A tyrosine set between prolines, in a surface loop, is the most distinctive residue of this site on 7,8-dihydroneopterin aldolase from a Gemmatimonadota bacterium. The site also includes a short helix bearing a leucine, with a methionine and a phenylalanine nearby.

Target sequence: MSELARITLSDMGVMGFHGHLAAEKELGQRFELDVELYVDVDAAGESDNLDDAVNYEKVYKLVESIVADNRFNLLEALATEIADTVYEEFDVEGLTLRIRKPHVPYCPNLGHVEIEVERGRTAE

The starting design is a helical minibinder of 93 residues: RRYPPLSLEEFVELYVDLAREEKGAFGRAFNAYLTGGPPVSIDDLSPDERRELGEHSWLFHANLQDVQRSEPSLQSPEAVKALFRRLLERLRQ

Predicted structure:
């Protein structure tokens, strides 16, 4: 097995219109995401070639577009769509996606809700 | 970093005024939500307007959650919408 490096896109604030409540669908909210990409270190490290490296700027923009362009009732459905699309579009060994709904108004003492999904080979 | 908590009266006054004046993208969106108008389309917003909408949506949900900790009458989306809609209608008379 090849050695893995981890690229982490942390604390992505992305506007979206997801949820089952009318206010969530119509006012939107800013979701918070983390994306961990697990990549083969040998290929990119040997060549120093951008074409061999995973372009995390393109990952960021793809995630942003998925969150902006879709309308899901369930946070886990949004998380699944992001993880599947990124895993299919980029040549990564694995990924971990976390997405947070940072405010839960009708559960007043709950800090946030977070969904974590994994694809492929990850560190744990 | 924390935002200062709002009283119920401050929360209501702030957001009812944003809706009444249709101030910024959030004010227009909240007015449409309260009155049953067409939702604001994110595709029609400039990058600055999208940022403003996201920041105010975040603050609105955060402030609502804070107020709900001490306001049993605001524990449903219907109660919150009805409160704001009634106040908005009164101010527009």
């Amino acid at each position: 097995m090849s050695e893995l490096a981890r690229i982490t896109l942390s604390d992505m604030g992305v506007m979206g219109f997801h949820g089952h409540l009318a206010a969530e669908k119509e006012l939107g909210q800013r979701f918070e995401l983390d994306v961990e990409l697990y990549v083969d270190v040998d290929a990119a490290g040997e060549s120093d070639n951008l074409d061999d490296a995973v372009n995390y700027e393109k990952v960021y923009k793809l995630v942003e577009s998925i969150v902006a362009d879709n309308r899901f009732n369930l946070l886990e459905a949004l998380a699944t769509e992001i993880a599947d699309t990124v895993y299919e579009e980029f040549d990564v060994e694995g990924l971990t996606l976390r997405i947070r709904k940072p405010h839960v108004p009708y559960c007043p003492n709950l800090g946030h809700v977070e969904i974590e999904v994994e694809r492929g080979r990850t560190a744990e | 970093r924390r935002y200062p908590p709002l009283s119920l009266e401050e929360f209501v006054e702030l957001y009812v005024d944003l809706a009444r004046e249709e101030k910024g993208a959030f004010g227009r969106a909240f007015n449409a939500y309260l009155t049953g108008g067409p939702p604001v389309s994110i595709d029609d917003l400039s990058p600055d307007e999208r940022r403003e909408l996201g920041e105010h949506s975040w603050l609105f949900h955060a402030n609502l959650q804070d107020v709900q900790r001490s306001e049993p009458s605001l524990q449903s989306p219907e109660a919150v919408k009805a409160l704001f809609r009634r106040l908005l209608e009164r101010l527009r008379q």

All structures and outcomes here are predictions from a structural model, plausible but never measured. Each step mutates the incumbent, the best binder so far, and is compared with it.

## Step 1: Position 13

Problem: Binder E13, on helix 1, has no lasting contact with the target. What does E13→A do?

Solution: The mutation is predicted to be harmless but brings no gain, so the incumbent stays. Alanine makes no lasting contact either, which probably explains the tie.

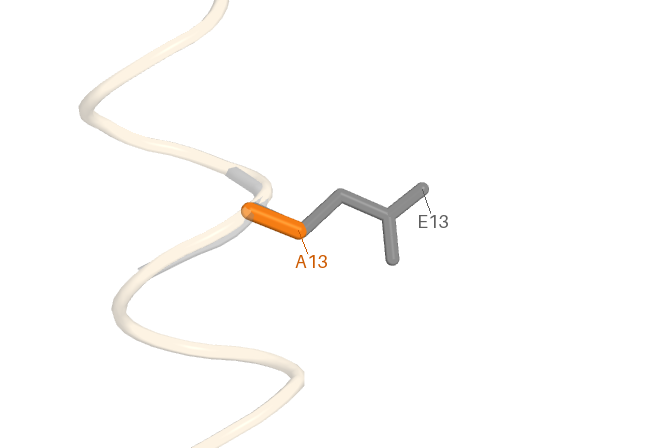
E13→A, with the old side chain gray and the new one orange; target residues, blue in close-ups, are too distant to appear here. Only one of the repeated predictions is pictured each time, with dashes for its possible hydrogen bonds; the text counts only contacts that most of the models share.

## Step 2: Position 65

Problem: Binder Q65, on helix 3, hydrogen-bonds to the backbone of target V104, C107 and L110 and lies against V104, P105 and P108. How does Q65→A fare?

Solution: It scores below the incumbent and is dropped. The variant cannot be placed reliably on the target. Alanine has no side-chain amide, so the loss of those hydrogen bonds is the likely cost.

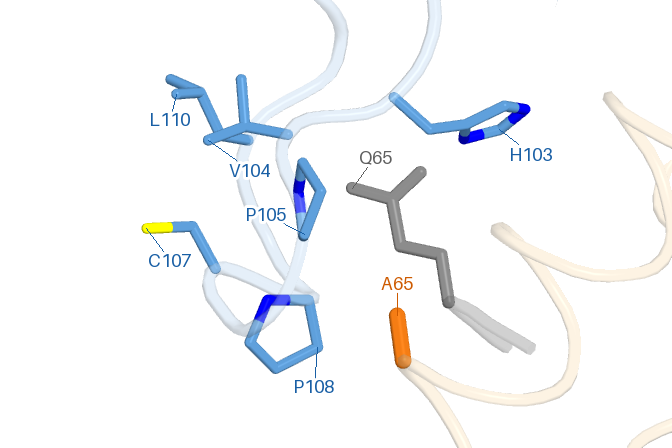
Q65→A beside target H103, V104, P105, C107, P108 and L110.

## Step 3: Positions 53 and 68

Problem: On binder helix 3, L53 touches target M15 and F17, while Q68 rests on target P105 and Y106 and hydrogen-bonds to their backbone. What follows from L53→I with Q68→R?

Solution: The pair ranks worse and is discarded. Its binding geometry is uncertain. Isoleucine branches close to the helix backbone, and arginine's side chain cannot accept hydrogen bonds as glutamine's can, so either might be responsible.

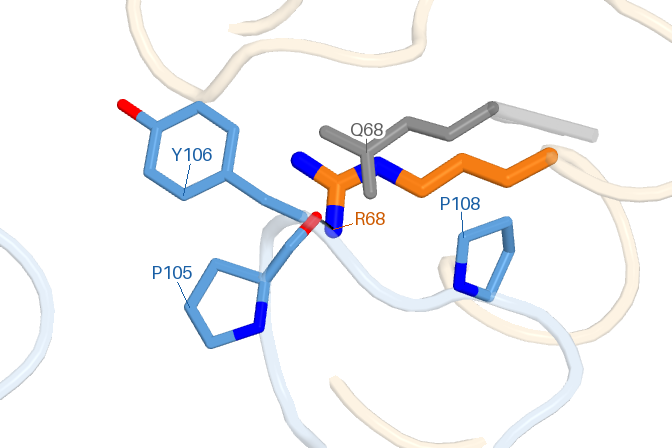
Q68→R with target P105, Y106 and P108.

## Step 4: Positions 54 and 65

Problem: Binder G54, on helix 3, grazes target M15 and R30, and binder Q65 bonds to the backbone of the proline-rich loop. How do G54→I and Q65→H fare together?

Solution: They are predicted to be harmful, and neither is kept. No dependable pose emerges. Histidine may miss glutamine's bonding partners, or isoleucine may crowd the target, but the effects cannot be separated.

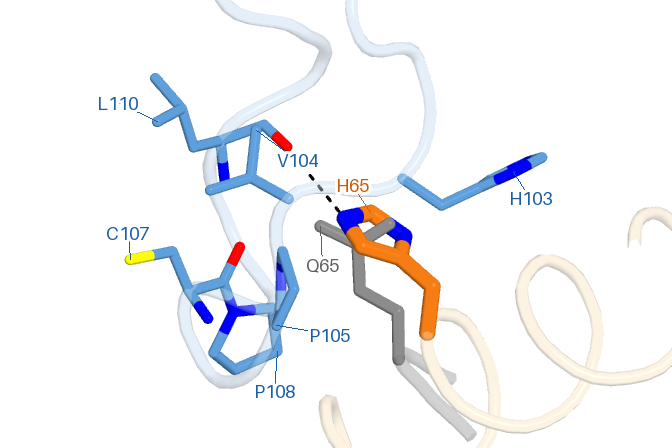
Q65→H beside target H103, V104, P105, C107, P108 and L110.

## Step 5: Position 69

Problem: Binder R69, on helix 3, leans on target P108 and hydrogen-bonds to its backbone. What is the effect of R69→I?

Solution: The incumbent scores above this variant and remains. The new contacts are unresolved, but a short, nonpolar side chain cannot supply arginine's hydrogen bond, which may account for the decline.

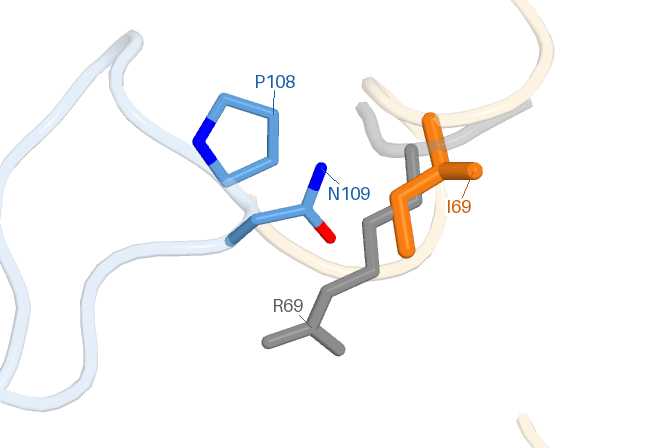
R69→I near target P108 and N109.

## Step 6: Position 58

Problem: Binder W58, on helix 3, sits against target R30 and H103 and hydrogen-bonds to the histidine. Where does W58→Y rank?

Solution: It ranks better and becomes the incumbent. Tyrosine touches the same two residues without the hydrogen bond, so that bond appears dispensable. The smaller ring may fit more comfortably, though the contacts alone do not explain the gain.

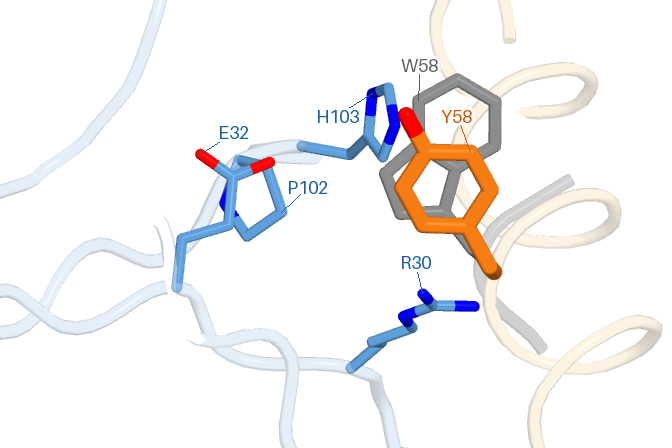
W58→Y among target R30, E32, P102 and H103.

## Step 7: Position 26

Problem: In the incumbent, binder F26 on helix 2 contacts target L27. What happens with F26→E?

Solution: The variant scores far below the incumbent, so F26 stays. Its position on the target is unsettled. A charged carboxylate is presumably a poor neighbour for leucine, since burying it means giving up water.

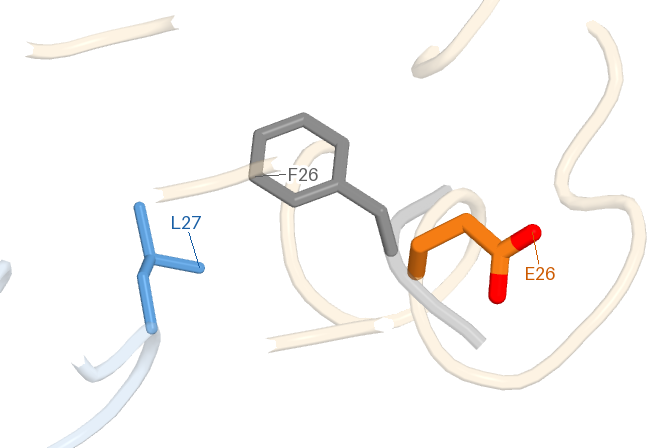
Binder F26→E next to target L27.

## Step 8: Position 30

Problem: Binder F30, also on helix 2, meets the same target L27. How does F30→L compare?

Solution: This mutation is predicted to be very harmful and is rejected. Leucine still touches target L27, and binder Q65 gains a hydrogen bond to target H103. However, binder P39 leaves target E26, and binder S57 and Q65 lose their bonds to the backbone of target L27 and P108, respectively. The ring's bulk may help seat the whole interface.

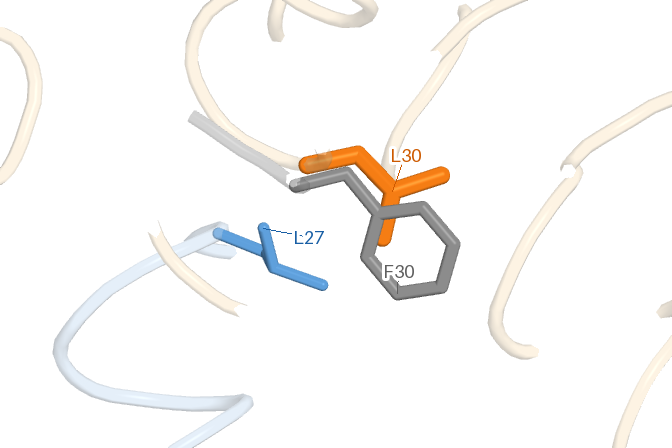
F30→L next to target L27.

## Step 9: Position 62

Problem: Binder A62, on helix 3, lies against target H103. What does A62→S do?

Solution: Serine ranks worse, and alanine is retained. The contact persists, and binder Q65 even adds a hydrogen bond to target H103, so the contacts offer no clear explanation. Serine's polarity or its lower helix propensity could be the cost.

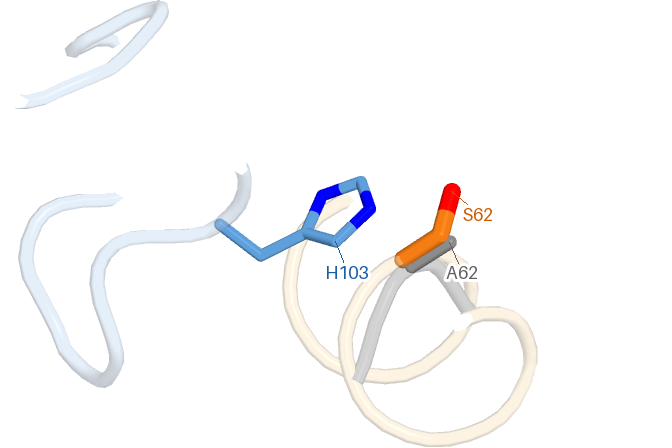
A62→S beside target H103.

## Step 10: Positions 42 and 76

Problem: In the binder's loops, I42 rests on target F17 and S76 brushes target Y106. What comes of I42→F with S76→W?

Solution: Together they rank far worse and are set aside. The model finds no convincing arrangement of the complex. Both mutations add bulk, so crowding is plausible at either position.

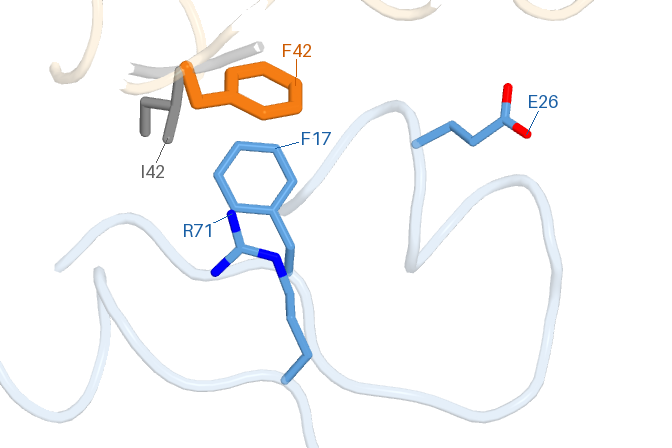
I42→F with target F17, E26 and R71.

## Step 11: Position 68

Problem: Binder Q68 now touches target P105, Y106 and P108 and hydrogen-bonds to the Y106 backbone. How does Q68→Y fare?

Solution: It scores far below the incumbent and is not kept. Of those contacts, tyrosine retains only P108. Binder L64, Q65 and P77 also lose their packing against target P105, V104 and L21, respectively. New contacts, from binder H61 to target H103 and from binder S76 and E78 to target Y106, do not compensate. The rigid ring probably shifts the binder along the loop.

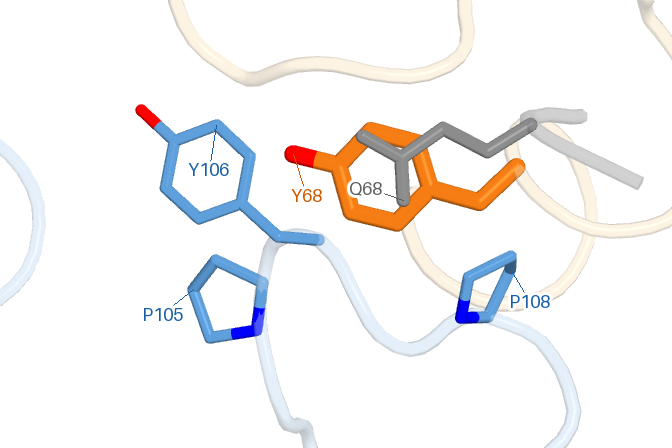
Q68→Y with target P105, Y106 and P108.

## Step 12: Position 60

Problem: Binder F60 reaches target L27 from helix 3. What is the effect of F60→M?

Solution: The prediction is that it is harmful, so the incumbent stands. Methionine holds no persistent target contact, while binder Y58 and Q65 stop packing against target R30 and H103, respectively. A flexible chain seems to cover the leucine less well than a flat ring.

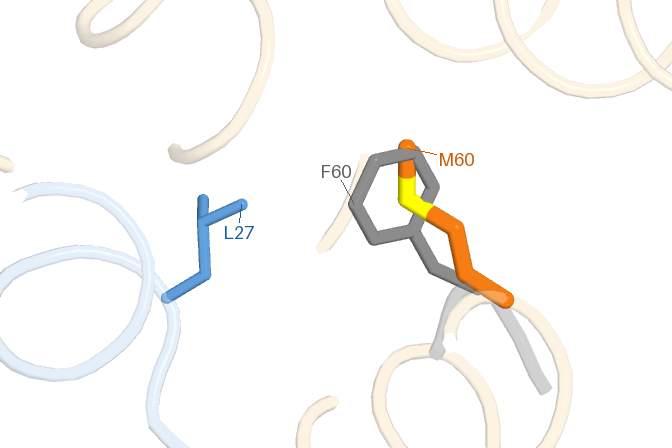
F60→M near target L27.

## Step 13: Positions 30 and 33

Problem: On binder helix 2, F30 touches target L27, and Y33 lies over target A22 and A23. What do F30→Q and Y33→Q do together?

Solution: The double mutant ranks far worse and is dropped. Its placement is too uncertain to read contacts from. Polar amides probably suit this nonpolar patch poorly, although neither mutation can be blamed individually.

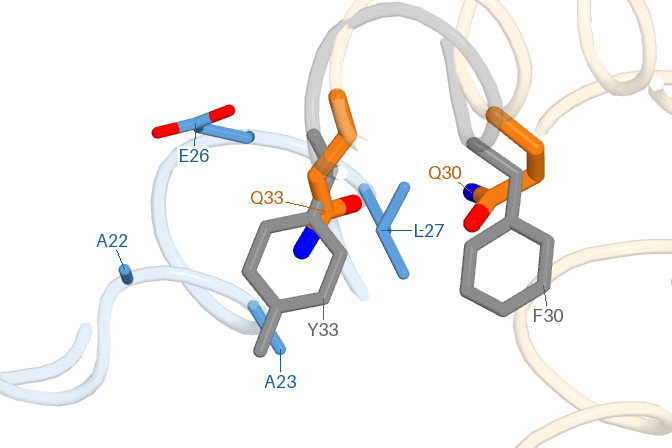
Y33→Q and F30→Q, laid onto the earlier design's pose, with target A22, A23, E26 and L27.

## Step 14: Position 53

Problem: Binder L53 contacts target M15 and F17. Where does L53→F rank?

Solution: It scores above the incumbent and replaces it. Phenylalanine keeps both partners and also reaches target L27. Binder I42 picks up target M15, and binder S57 adds hydrogen bonds to the backbone of target G28 and Q29. The larger ring likely joins the three hydrophobic residues into one buried patch.

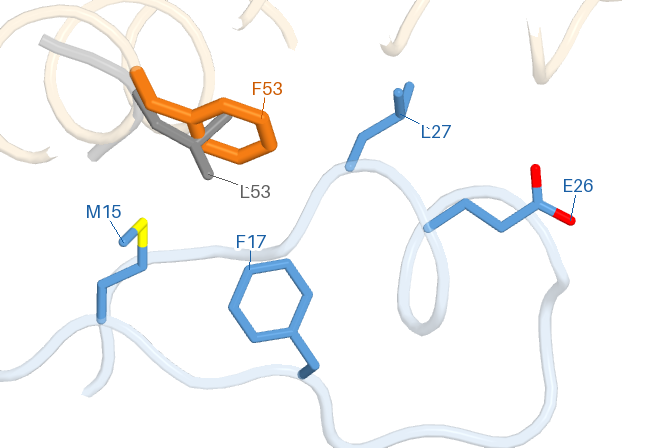
L53→F among target M15, F17, E26 and L27.

## Step 15: Position 42

Problem: From its loop, binder I42 now touches both target M15 and F17. What does I42→V do?

Solution: The two designs rank about level, and the incumbent keeps I42. Valine, one carbon smaller, holds target F17 but loses M15, which suggests that this particular contact matters little.

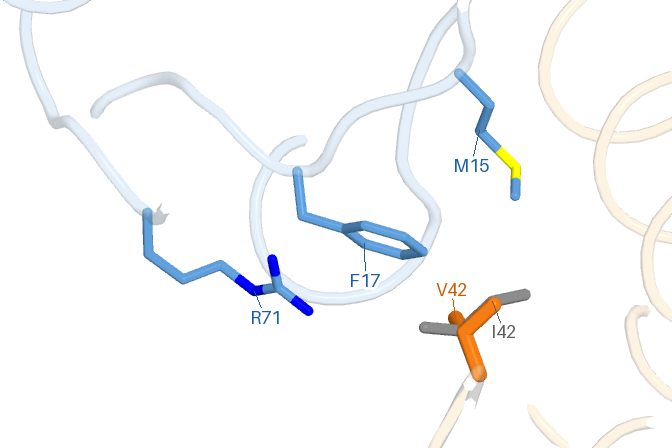
I42→V with target M15, F17 and R71.

## Step 16: Positions 42 and 54

Problem: Binder I42 contacts target M15 and F17, while binder G54 only skims M15. How does I42→V fare alongside G54→A?

Solution: The pair is predicted to be helpful, and both mutations are carried forward. Valine again touches only target F17, alanine now rests on target M15, and binder Y33 loses target E26. Because I42→V alone is neutral, G54→A probably supplies the gain, at least in valine's company. Its methyl group may fill a small gap and also steady helix 3.

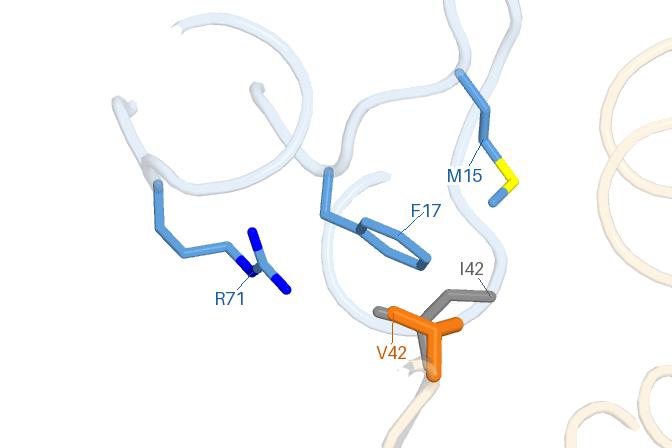
I42→V beside target M15, F17 and R71.

## What the target wants

The best design carries I42→V, L53→F, G54→A and W58→Y. It ranks far better than the start, and its interface is predicted with confidence.

Final sequence: RRYPPLSLEEFVELYVDLAREEKGAFGRAFNAYLTGGPPVSVDDLSPDERREFAEHSYLFHANLQDVQRSEPSLQSPEAVKALFRRLLERLRQ

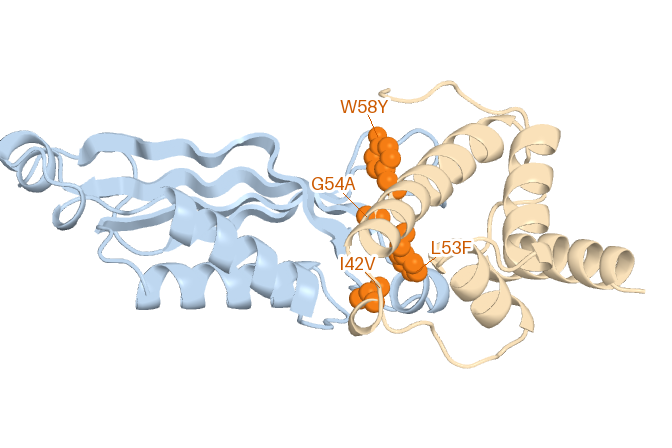
The final complex, with the target pale blue, the binder pale orange and the side chains that differ from the start as orange spheres.

The predictions favor aromatic cover around target L27, supplied by binder F26, F30, Y33, F53 and F60. Beside target M15 and F17, they favor alanine at binder position 54 and accept valine or isoleucine at 42. Against target H103, they prefer tyrosine to tryptophan at binder position 58 and alanine to serine at 62.

The proline-rich loop appears to want side chains that hydrogen-bond to its backbone, here binder Q65, Q68 and R69. Binder S57 and H61 make similar modelled bonds along target L27 to Q29, though neither is tested by mutation.

The predictions argue against charge at binder position 26, non-aromatic substitutes at 30 and 60, and replacing the loop's hydrogen-bonding partners. Bulky residues at 42, 54 and 76 are also suspect, but that evidence comes only from paired mutations.